Editing a minibinder against an HTH hxlR-type protein

The target is an HTH hxlR-type domain-containing protein from Caulobacteraceae.

Target sequence: MHPMLERSIEVLGDRWTAHLVAASFYGLTRFKDLQAELKVASNILTDRLSRLVERGMLQKHLYQTRPERWEYRLTQEGRDFFPLIAALMAWGDRWLSTEAGPPEILTHACGARLVPVVRCGACDGPVDVKTTTLA

Starting binder sequence: DRERRSERIATFANYILFLAQLAKAMARGQGPEFLRRFREWLRNPGRFDREGEDDLLEFFRDFFRR

Backbone model:
């Protein structure tokens, strides 16, 4: 099952790659902006960006041709990671927030505070351990 | 502003790290223990006597220590 999953978990478990993914959610795409945000040496940033591209979380995009200049954009896989984090934040804010400080507030495009909900894509029903076969 | 953005980015990074470490614990059959110790860690005021920005990283290292 697990070589690709384990590799992905280990990559995201590195503080620099986690920080890069977070910065990418905020639209930081260029090496200089990412470096300023992470405050990290160029060789470390280059290595970590390479790992995220290899893993399929980011992709390189040419935005200037003379001279060639590249940016790093989230792939669909990378963007799909955001709902997982939003749900974790909501769960953590509700159940683990005693010493965590104030809850994060995210605004959805509908104008309201984001309330992430997980539903079964096949039937739009709630997801619950009591109604899921865990074999 | 830029400072608030950087703080929010750091918060997201911490949630990403937490998810990755929790998944690692679950793969080892240690998910419930990880969450229990994390909740205890959050409630421990002695933990805050350290002024390291990496207190969370220390929890992860400590949990997975050989």
């Amino acid at each position: 099952m697990h070589p690709m999953l384990e590799r992905s978990i280990e990559v995201l478990g590195d503080r620099w790659t986690a920080h890069l993914v977070a910065a990418s959610f905020y639209g930081l795409t260029r090496f200089k902006d990412l470096q300023a945000e992470l405050k990290v040496a160029s060789n470390i940033l280059t290595d970590r960006l390479s790992r995220l591209v290899e893993r399929g979380m980011l992709q390189k995009h040419l935005y200037q041709t003379r001279p060639e200049r590249w940016e790093y954009r989230l792939t669909q896989e990378g963007r799909d990671f955001f709902p997982l984090i939003a749900a974790l934040m909501a769960w953590g804010d509700r159940w683990l927030s005693t010493e965590a400080g104030p809850p994060e507030i995210l605004t959805h495009a509908c104008g309201a505070r984001l309330v992430p909900v997980v539903r079964c894509g096949a039937c739009d029903g709630p997801v619950d351990v009591k109604t899921t076969t865990l074999a | 502003d830029r400072e608030r953005r950087s703080e929010r980015i750091a918060t997201f990074a911490n949630y990403i790290l937490f998810l990755a470490q929790l998944a690692k614990a679950m793969a080892r059959g240690q998910g419930p223990e990880f969450l229990r110790r994390f909740r205890e860690w959050l409630r421990n005021p002695g933990r805050f006597d350290r002024e390291g920005e990496d207190d969370l990283l220390e929890f992860f290292r400590d949990f997975f220590r050989r």

All structures here are computer models, and every effect on binding is predicted from them rather than measured.

How does R65S, in a loop at the binder's end, change binding to the target?

Result: Predicted binding stays as it is. Neither arginine nor serine keeps a lasting contact with the target, so the lost charge probably matters little. The parent sequence is retained.

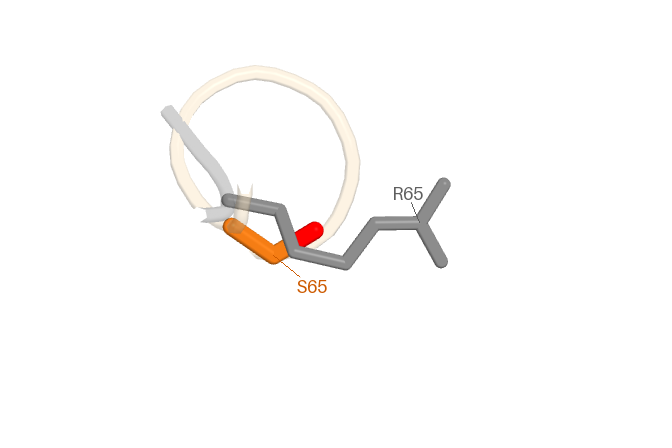
The R65S site, with no target residue near enough to draw; close-ups show old side chains in gray, new ones in orange and target residues in blue. Dashes in these pictures mark polar contacts in a single prediction; the text goes by what most predictions agree on, which may be fewer bonds.

Would a variant with R5K and L19S, both in the binder's first helix, be preferred over the parent sequence?

Result: No, neither is predicted to bind better. Lysine rests against target Tyr26 as arginine did. Binder Leu19 lay against target Phe81 and Leu88, while the small, polar serine only grazes them and Ile85. That thinner contact carries no evident cost in this pairing, and both edits are dropped.

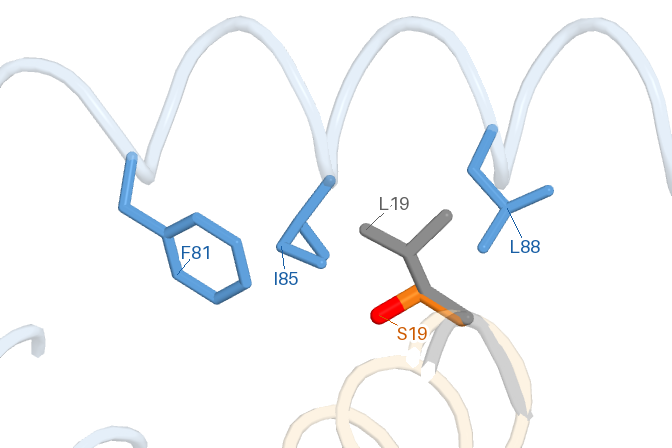
L19S beside target Phe81, Ile85 and Leu88.

Is I9L, in the first helix, bad news for binding?

Result: Yes, predicted binding suffers. Binder Ile9 nestles among target Ala22, Ala23, Tyr26 and Glu37. Leucine is the same size but branches farther from the backbone, so shape may matter here. The variant cannot be placed reliably on the target, which leaves that explanation tentative. Isoleucine stays.

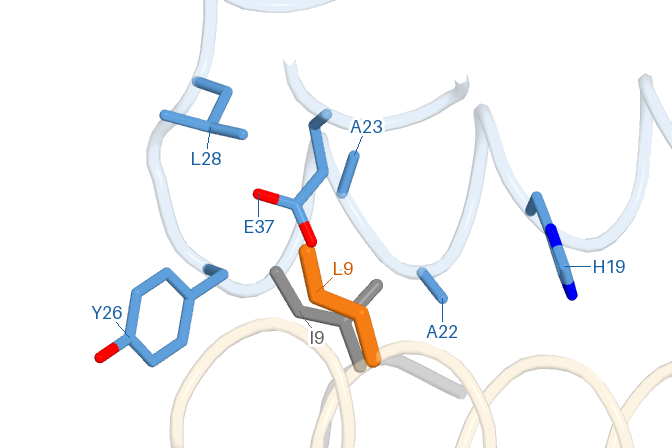
I9L with target His19, Ala22, Ala23, Tyr26, Leu28 and Glu37.

Is the A20G variant an improvement or a regression?

Result: Neither; it is predicted to perform on par. In the first helix, binder Ala20 leans on target Leu12, whereas glycine just brushes Leu12 and Gly13. Binder Leu17 also loses touch with target Asp14, Arg15 and Ala18. These contacts appear dispensable, but the edit gains nothing and is set aside.

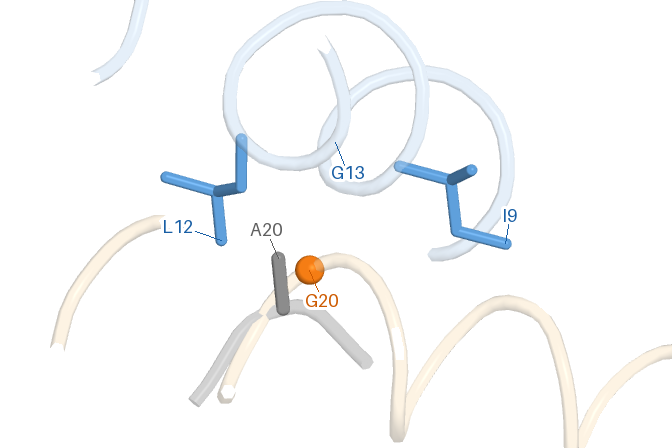
A20G near target Ile9, Leu12 and Gly13.

What does R8S, near the start of the first helix, do to binding?

Result: It leaves computed binding about the same. Serine keeps arginine's contact with target Tyr26 and adds a hydrogen bond to target Glu104, while binder Leu17 slips away from target Asp14. An exposed hydrogen bond competes with water, which may explain the lack of benefit. The parent sequence stands.

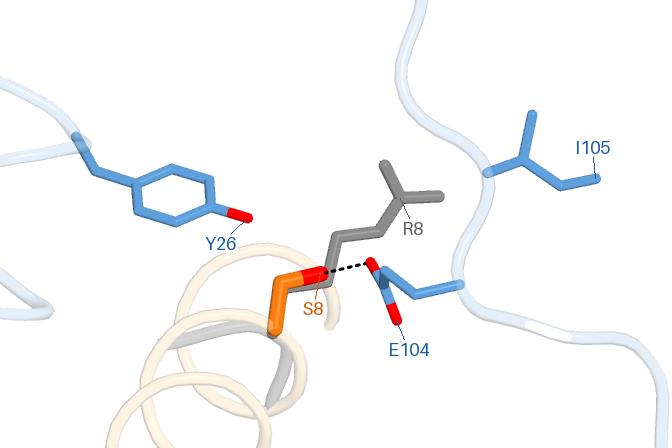
R8S with target Tyr26, Glu104 and Ile105.

Would the F12V variant engage the target better than the parent sequence?

Result: Yes, it is predicted to bind better. Binder Phe12, on the first helix, reaches target Ala22, Phe25, Tyr26, Phe82, Ile85, Met89 and Leu106. Valine keeps only Ala22, Tyr26 and Met89, and binder Leu17 again parts from target Asp14. Lost contacts do not explain a gain, but a compact side chain may let the helix settle more comfortably. F12V enters the parent sequence.

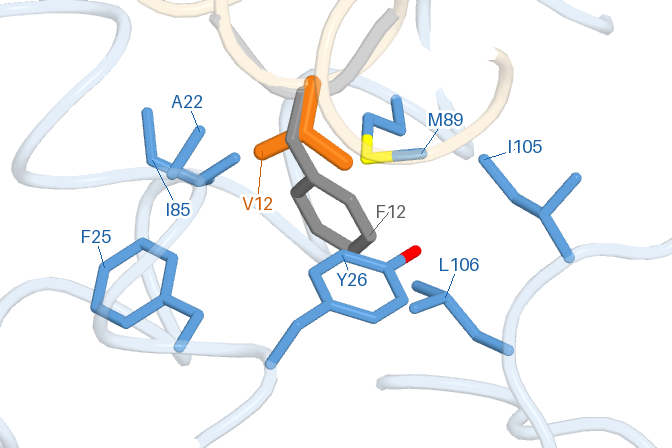
F12V among target Ala22, Phe25, Tyr26, Ile85, Met89, Ile105 and Leu106.

Does L17H, midway along the first helix, spell trouble for binding?

Result: No, the prediction is neutral. Binder Leu17 lies against target Arg15 and Ala18. Histidine touches Arg15 and Gly13 and hydrogen-bonds to the Gly13 backbone, but the salt bridge from binder Asp54 to target Arg15 disappears. The gain and loss may cancel, and leucine stays.

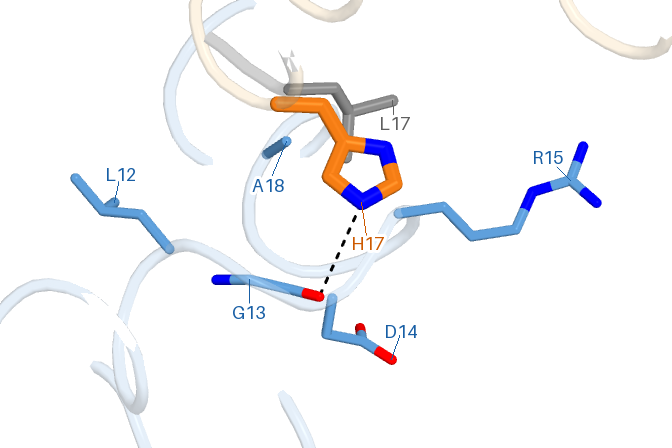
L17H alongside target Leu12, Gly13, Asp14, Arg15 and Ala18.

Is V12L a step forward or back from the parent sequence?

Result: A step back in predicted binding. Like valine, leucine meets target Ala22 and Tyr26, but it trades Met89 for Phe25. Valine has now outperformed both larger side chains at binder position 12, suggesting that this hydrophobic spot prefers a short, branched one. Val12 remains.

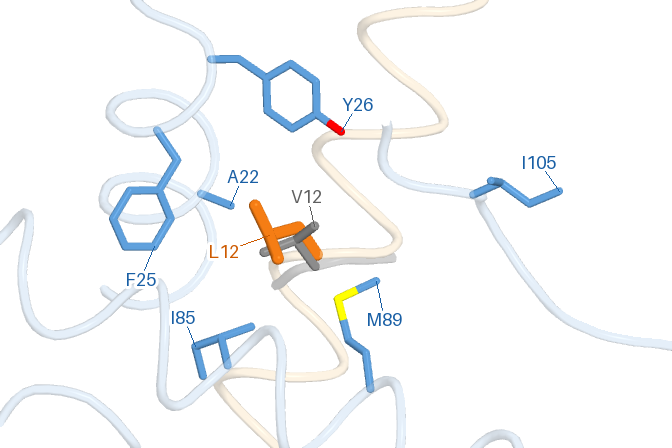
V12L among target Ala22, Phe25, Tyr26, Ile85, Met89 and Ile105.

How does E53K, a charge reversal in the binder's third helix, affect binding?

Result: Modelled binding is essentially unchanged. Binder Glu53 forms a salt bridge with target Arg15 and a hydrogen bond with target His19. Lysine holds neither, and binder Asp54 loses its bridge to Arg15 too. Binder Gln21 gains a hydrogen bond to the backbone of target Gly13, though whether that compensates is unclear. The edit is not kept.

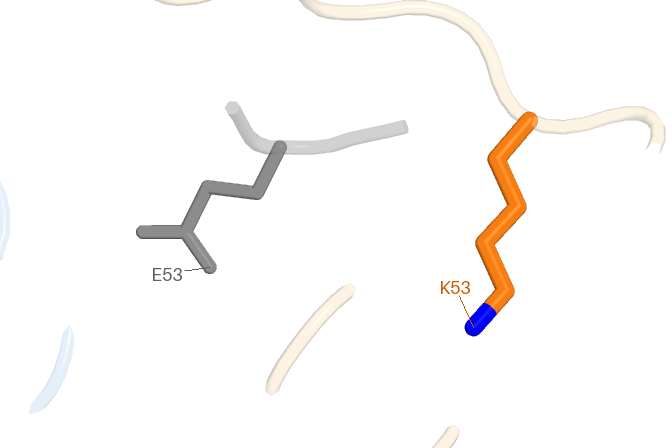
E53K with the old binder laid onto the new pose and no target residue near enough to draw.

Would I9L be preferred now that the parent sequence carries Val12?

Result: No, the parent sequence is predicted to bind far better. Again the leucine variant has no trustworthy placement to compare with isoleucine's seat among target Ala22, Ala23, Tyr26 and Glu37. Shrinking binder residue 12 has evidently not made leucine acceptable, so Ile9 stays.

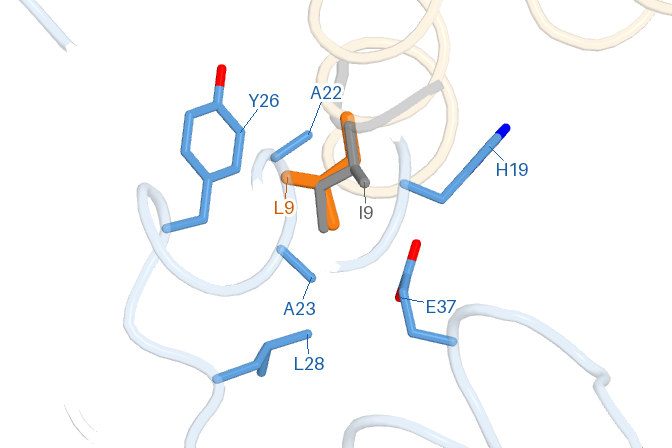
I9L in the Val12 binder, with target His19, Ala22, Ala23, Tyr26, Leu28 and Glu37.

Are R50Y and E53K, together in the third helix, bad news for binding?

Result: No, they are neutral news in the prediction. Binder Arg50 only skims target Glu37, and tyrosine finds no regular partner. Lys53 gives up glutamate's bonds to target Arg15 and His19, merely grazing Arg15. Binder Asp54 loses its salt bridge to Arg15, and binder Leu17 leaves target Arg15 and Ala18. This polar patch seems to contribute little, and neither edit is adopted.

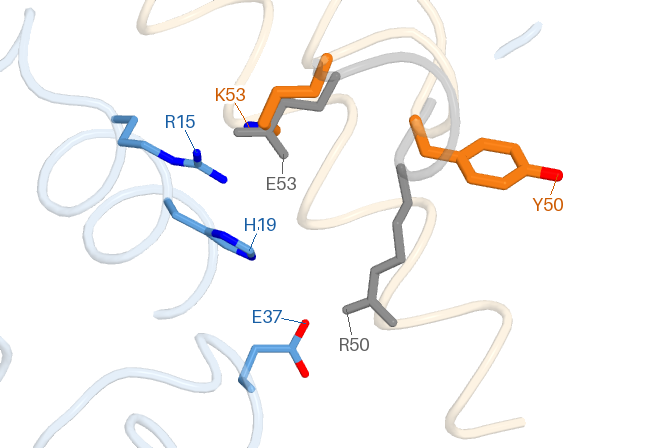
R50Y and E53K with target Arg15, His19 and Glu37.

Does Y15H, in the first helix, improve on the parent sequence or fall behind it?

Result: Neither; the two are expected to bind similarly. Binder Tyr15 covers target Leu88 and Met89 and hydrogen-bonds to target Asp93. Histidine keeps the nonpolar contacts without that bond, suggesting that the ring matters more than the hydroxyl. The parent sequence is unchanged.

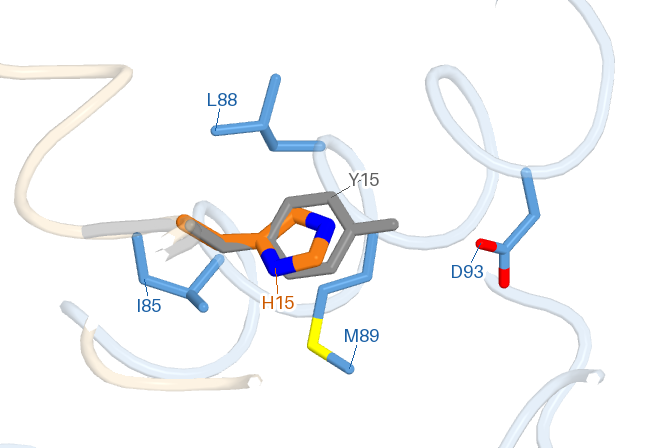
Y15H with target Ile85, Leu88, Met89 and Asp93.

What happens to binding with I9Y?

Result: Predicted binding erodes sharply. Tyrosine still touches target Tyr26 and Glu37, but reaches Leu28 in place of Ala22 and Ala23. Binder Ala13 picks up target Ala18. The ring probably cannot fit the hollow over Ala22 and Ala23, which, judging also from leucine, favors isoleucine's particular shape. The edit is discarded.

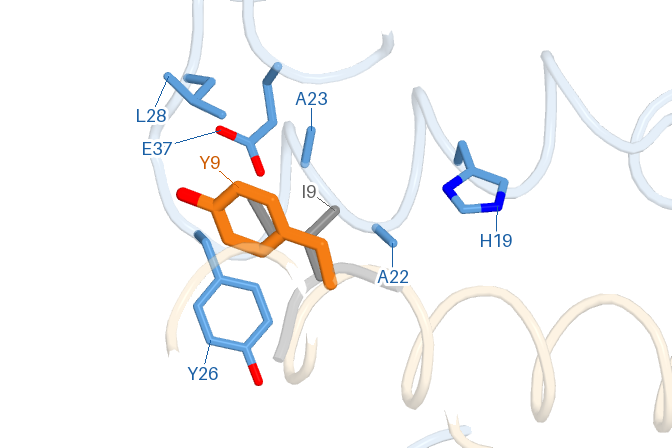
I9Y with target His19, Ala22, Ala23, Tyr26, Leu28 and Glu37.

Would the Y15W variant be chosen over the parent sequence?

Result: Yes, its computed binding is stronger. Tryptophan gives up the hydrogen bond to target Asp93, keeps Leu88 and Met89, and extends over Gly92. Binder Ala13 also gains target Ala18. Glycine has no side chain, so it likely leaves a flat stretch of helix that a broad ring can cover. Y15W is carried forward.

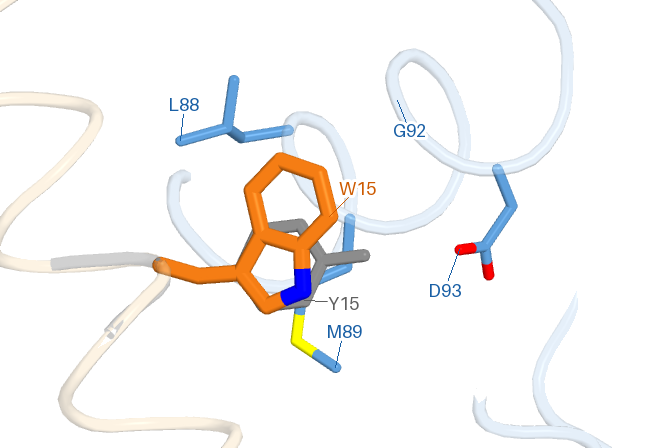
Y15W with target Leu88, Met89, Gly92 and Asp93.

Do Q21H in the first helix and L42R in the second hurt binding?

Result: No, predicted binding rises. Binder Gln21 lightly touches target Gly13, while histidine has no persistent contact. Binder Leu42 rests on target Leu96 and Thr98; arginine instead hydrogen-bonds to the Leu96 backbone, and binder Arg39 loses its bond to the backbone of target Trp95. Arginine may suit the exposed backbone of this loop, but neither edit is tested alone, so the credit cannot be assigned. Both join the parent sequence.

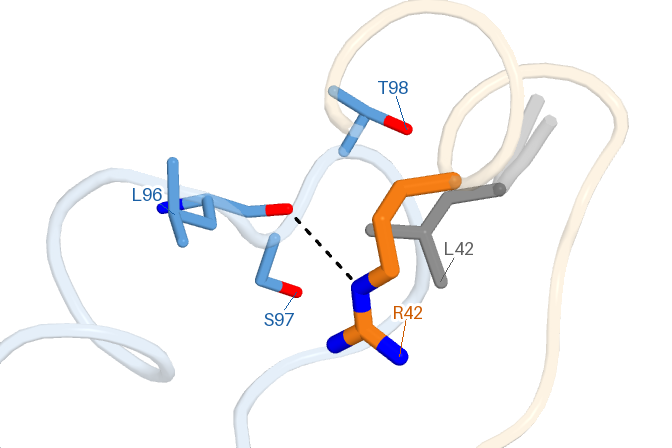
L42R beside target Leu96, Ser97 and Thr98.

In terms of binding, is W15T an advance or a setback?

Result: A predicted setback. Threonine touches target Ile85, Leu88 and Met89 but leaves Gly92 uncovered. Binder Phe18 loses target Leu96, binder Ala27 loses target Met1, and binder Ala20 shifts from target Leu12 to Ile9. With histidine matching tyrosine and tryptophan beating it, the site appears to reward the broadest ring. Trp15 stays.

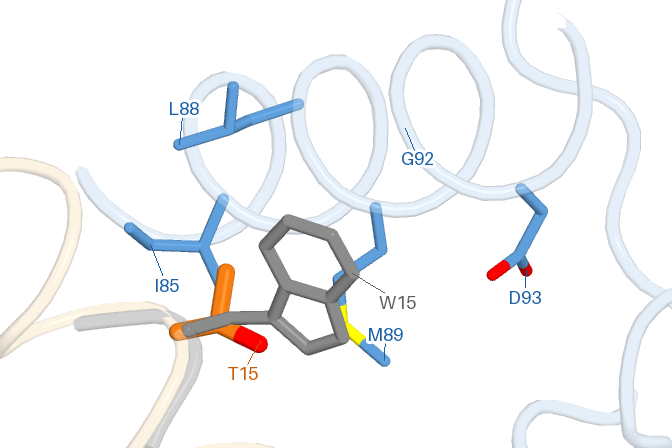
W15T with target Ile85, Leu88, Met89, Gly92 and Asp93.

How do R5W and A20V, both in the first helix, change binding?

Result: Together they weaken modelled binding. Binder Arg5 now lies against target Leu28, whereas tryptophan meets Tyr26. Valine adds target Ile9 and Gly13 to alanine's contact with Leu12. Earlier variants tolerate Lys5 and Gly20, so added bulk may be the trouble, though either edit could be responsible. Both are dropped.

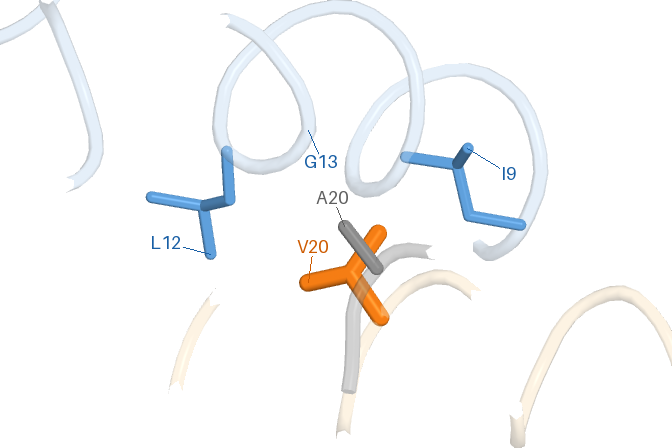
A20V near target Ile9, Leu12 and Gly13.

Would the T11V variant be favored over the parent sequence?

Result: No, predicted binding is about equal. Binder Thr11, on the first helix, has no consistent target partner. Replacing its hydroxyl with a methyl brings a contact with target Ile105, while binder Leu19 loses target Leu84. The exchange seems even, and threonine stays.

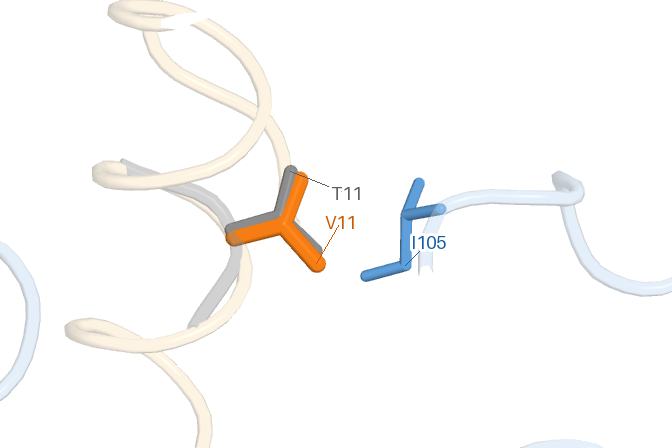
T11V next to target Ile105.

The best design carries F12V, Y15W, Q21H and L42R, and is predicted to bind far better than the starting binder, with a confidently modelled interface.

Final binder sequence: DRERRSERIATVANWILFLAHLAKAMARGQGPEFLRRFREWRRNPGRFDREGEDDLLEFFRDFFRR

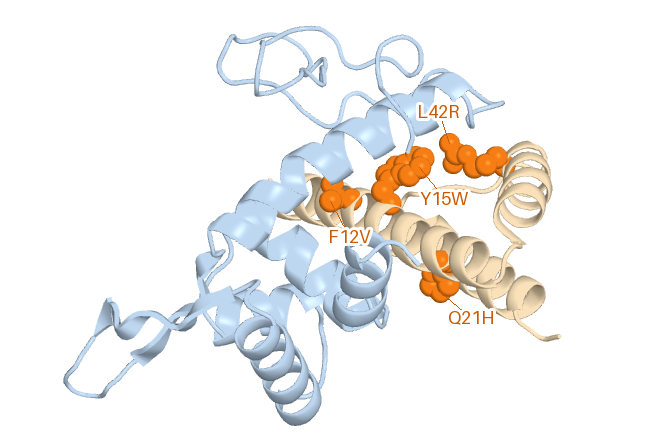
The whole final complex, with the target in pale blue, the binder in pale orange and side chains that differ from the start as orange spheres.

What, then, does this target want? The predictions favor a first helix with hydrophobic side chains matched in shape to each site: isoleucine at binder position 9 over target Ala22 and Ala23, compact valine at 12 beside target Ala22, Tyr26 and Met89, and broad tryptophan at 15 across target Leu88, Met89 and Gly92. Binder Ile16 also sits in the hydrophobic core, against target residues including Val21, Phe81 and Ile85, but is never varied.

The predictions also favor His21 and Arg42 as a pair, with the arginine bonding to the backbone of target Leu96. The third helix's salt bridges to target Arg15 appear replaceable, and the edits tried at binder positions 8, 11, 17 and 65 make little difference. The choices to avoid, on these predictions, are leucine or tyrosine at 9, side chains larger than valine at 12, threonine at 15, and Trp5 combined with Val20.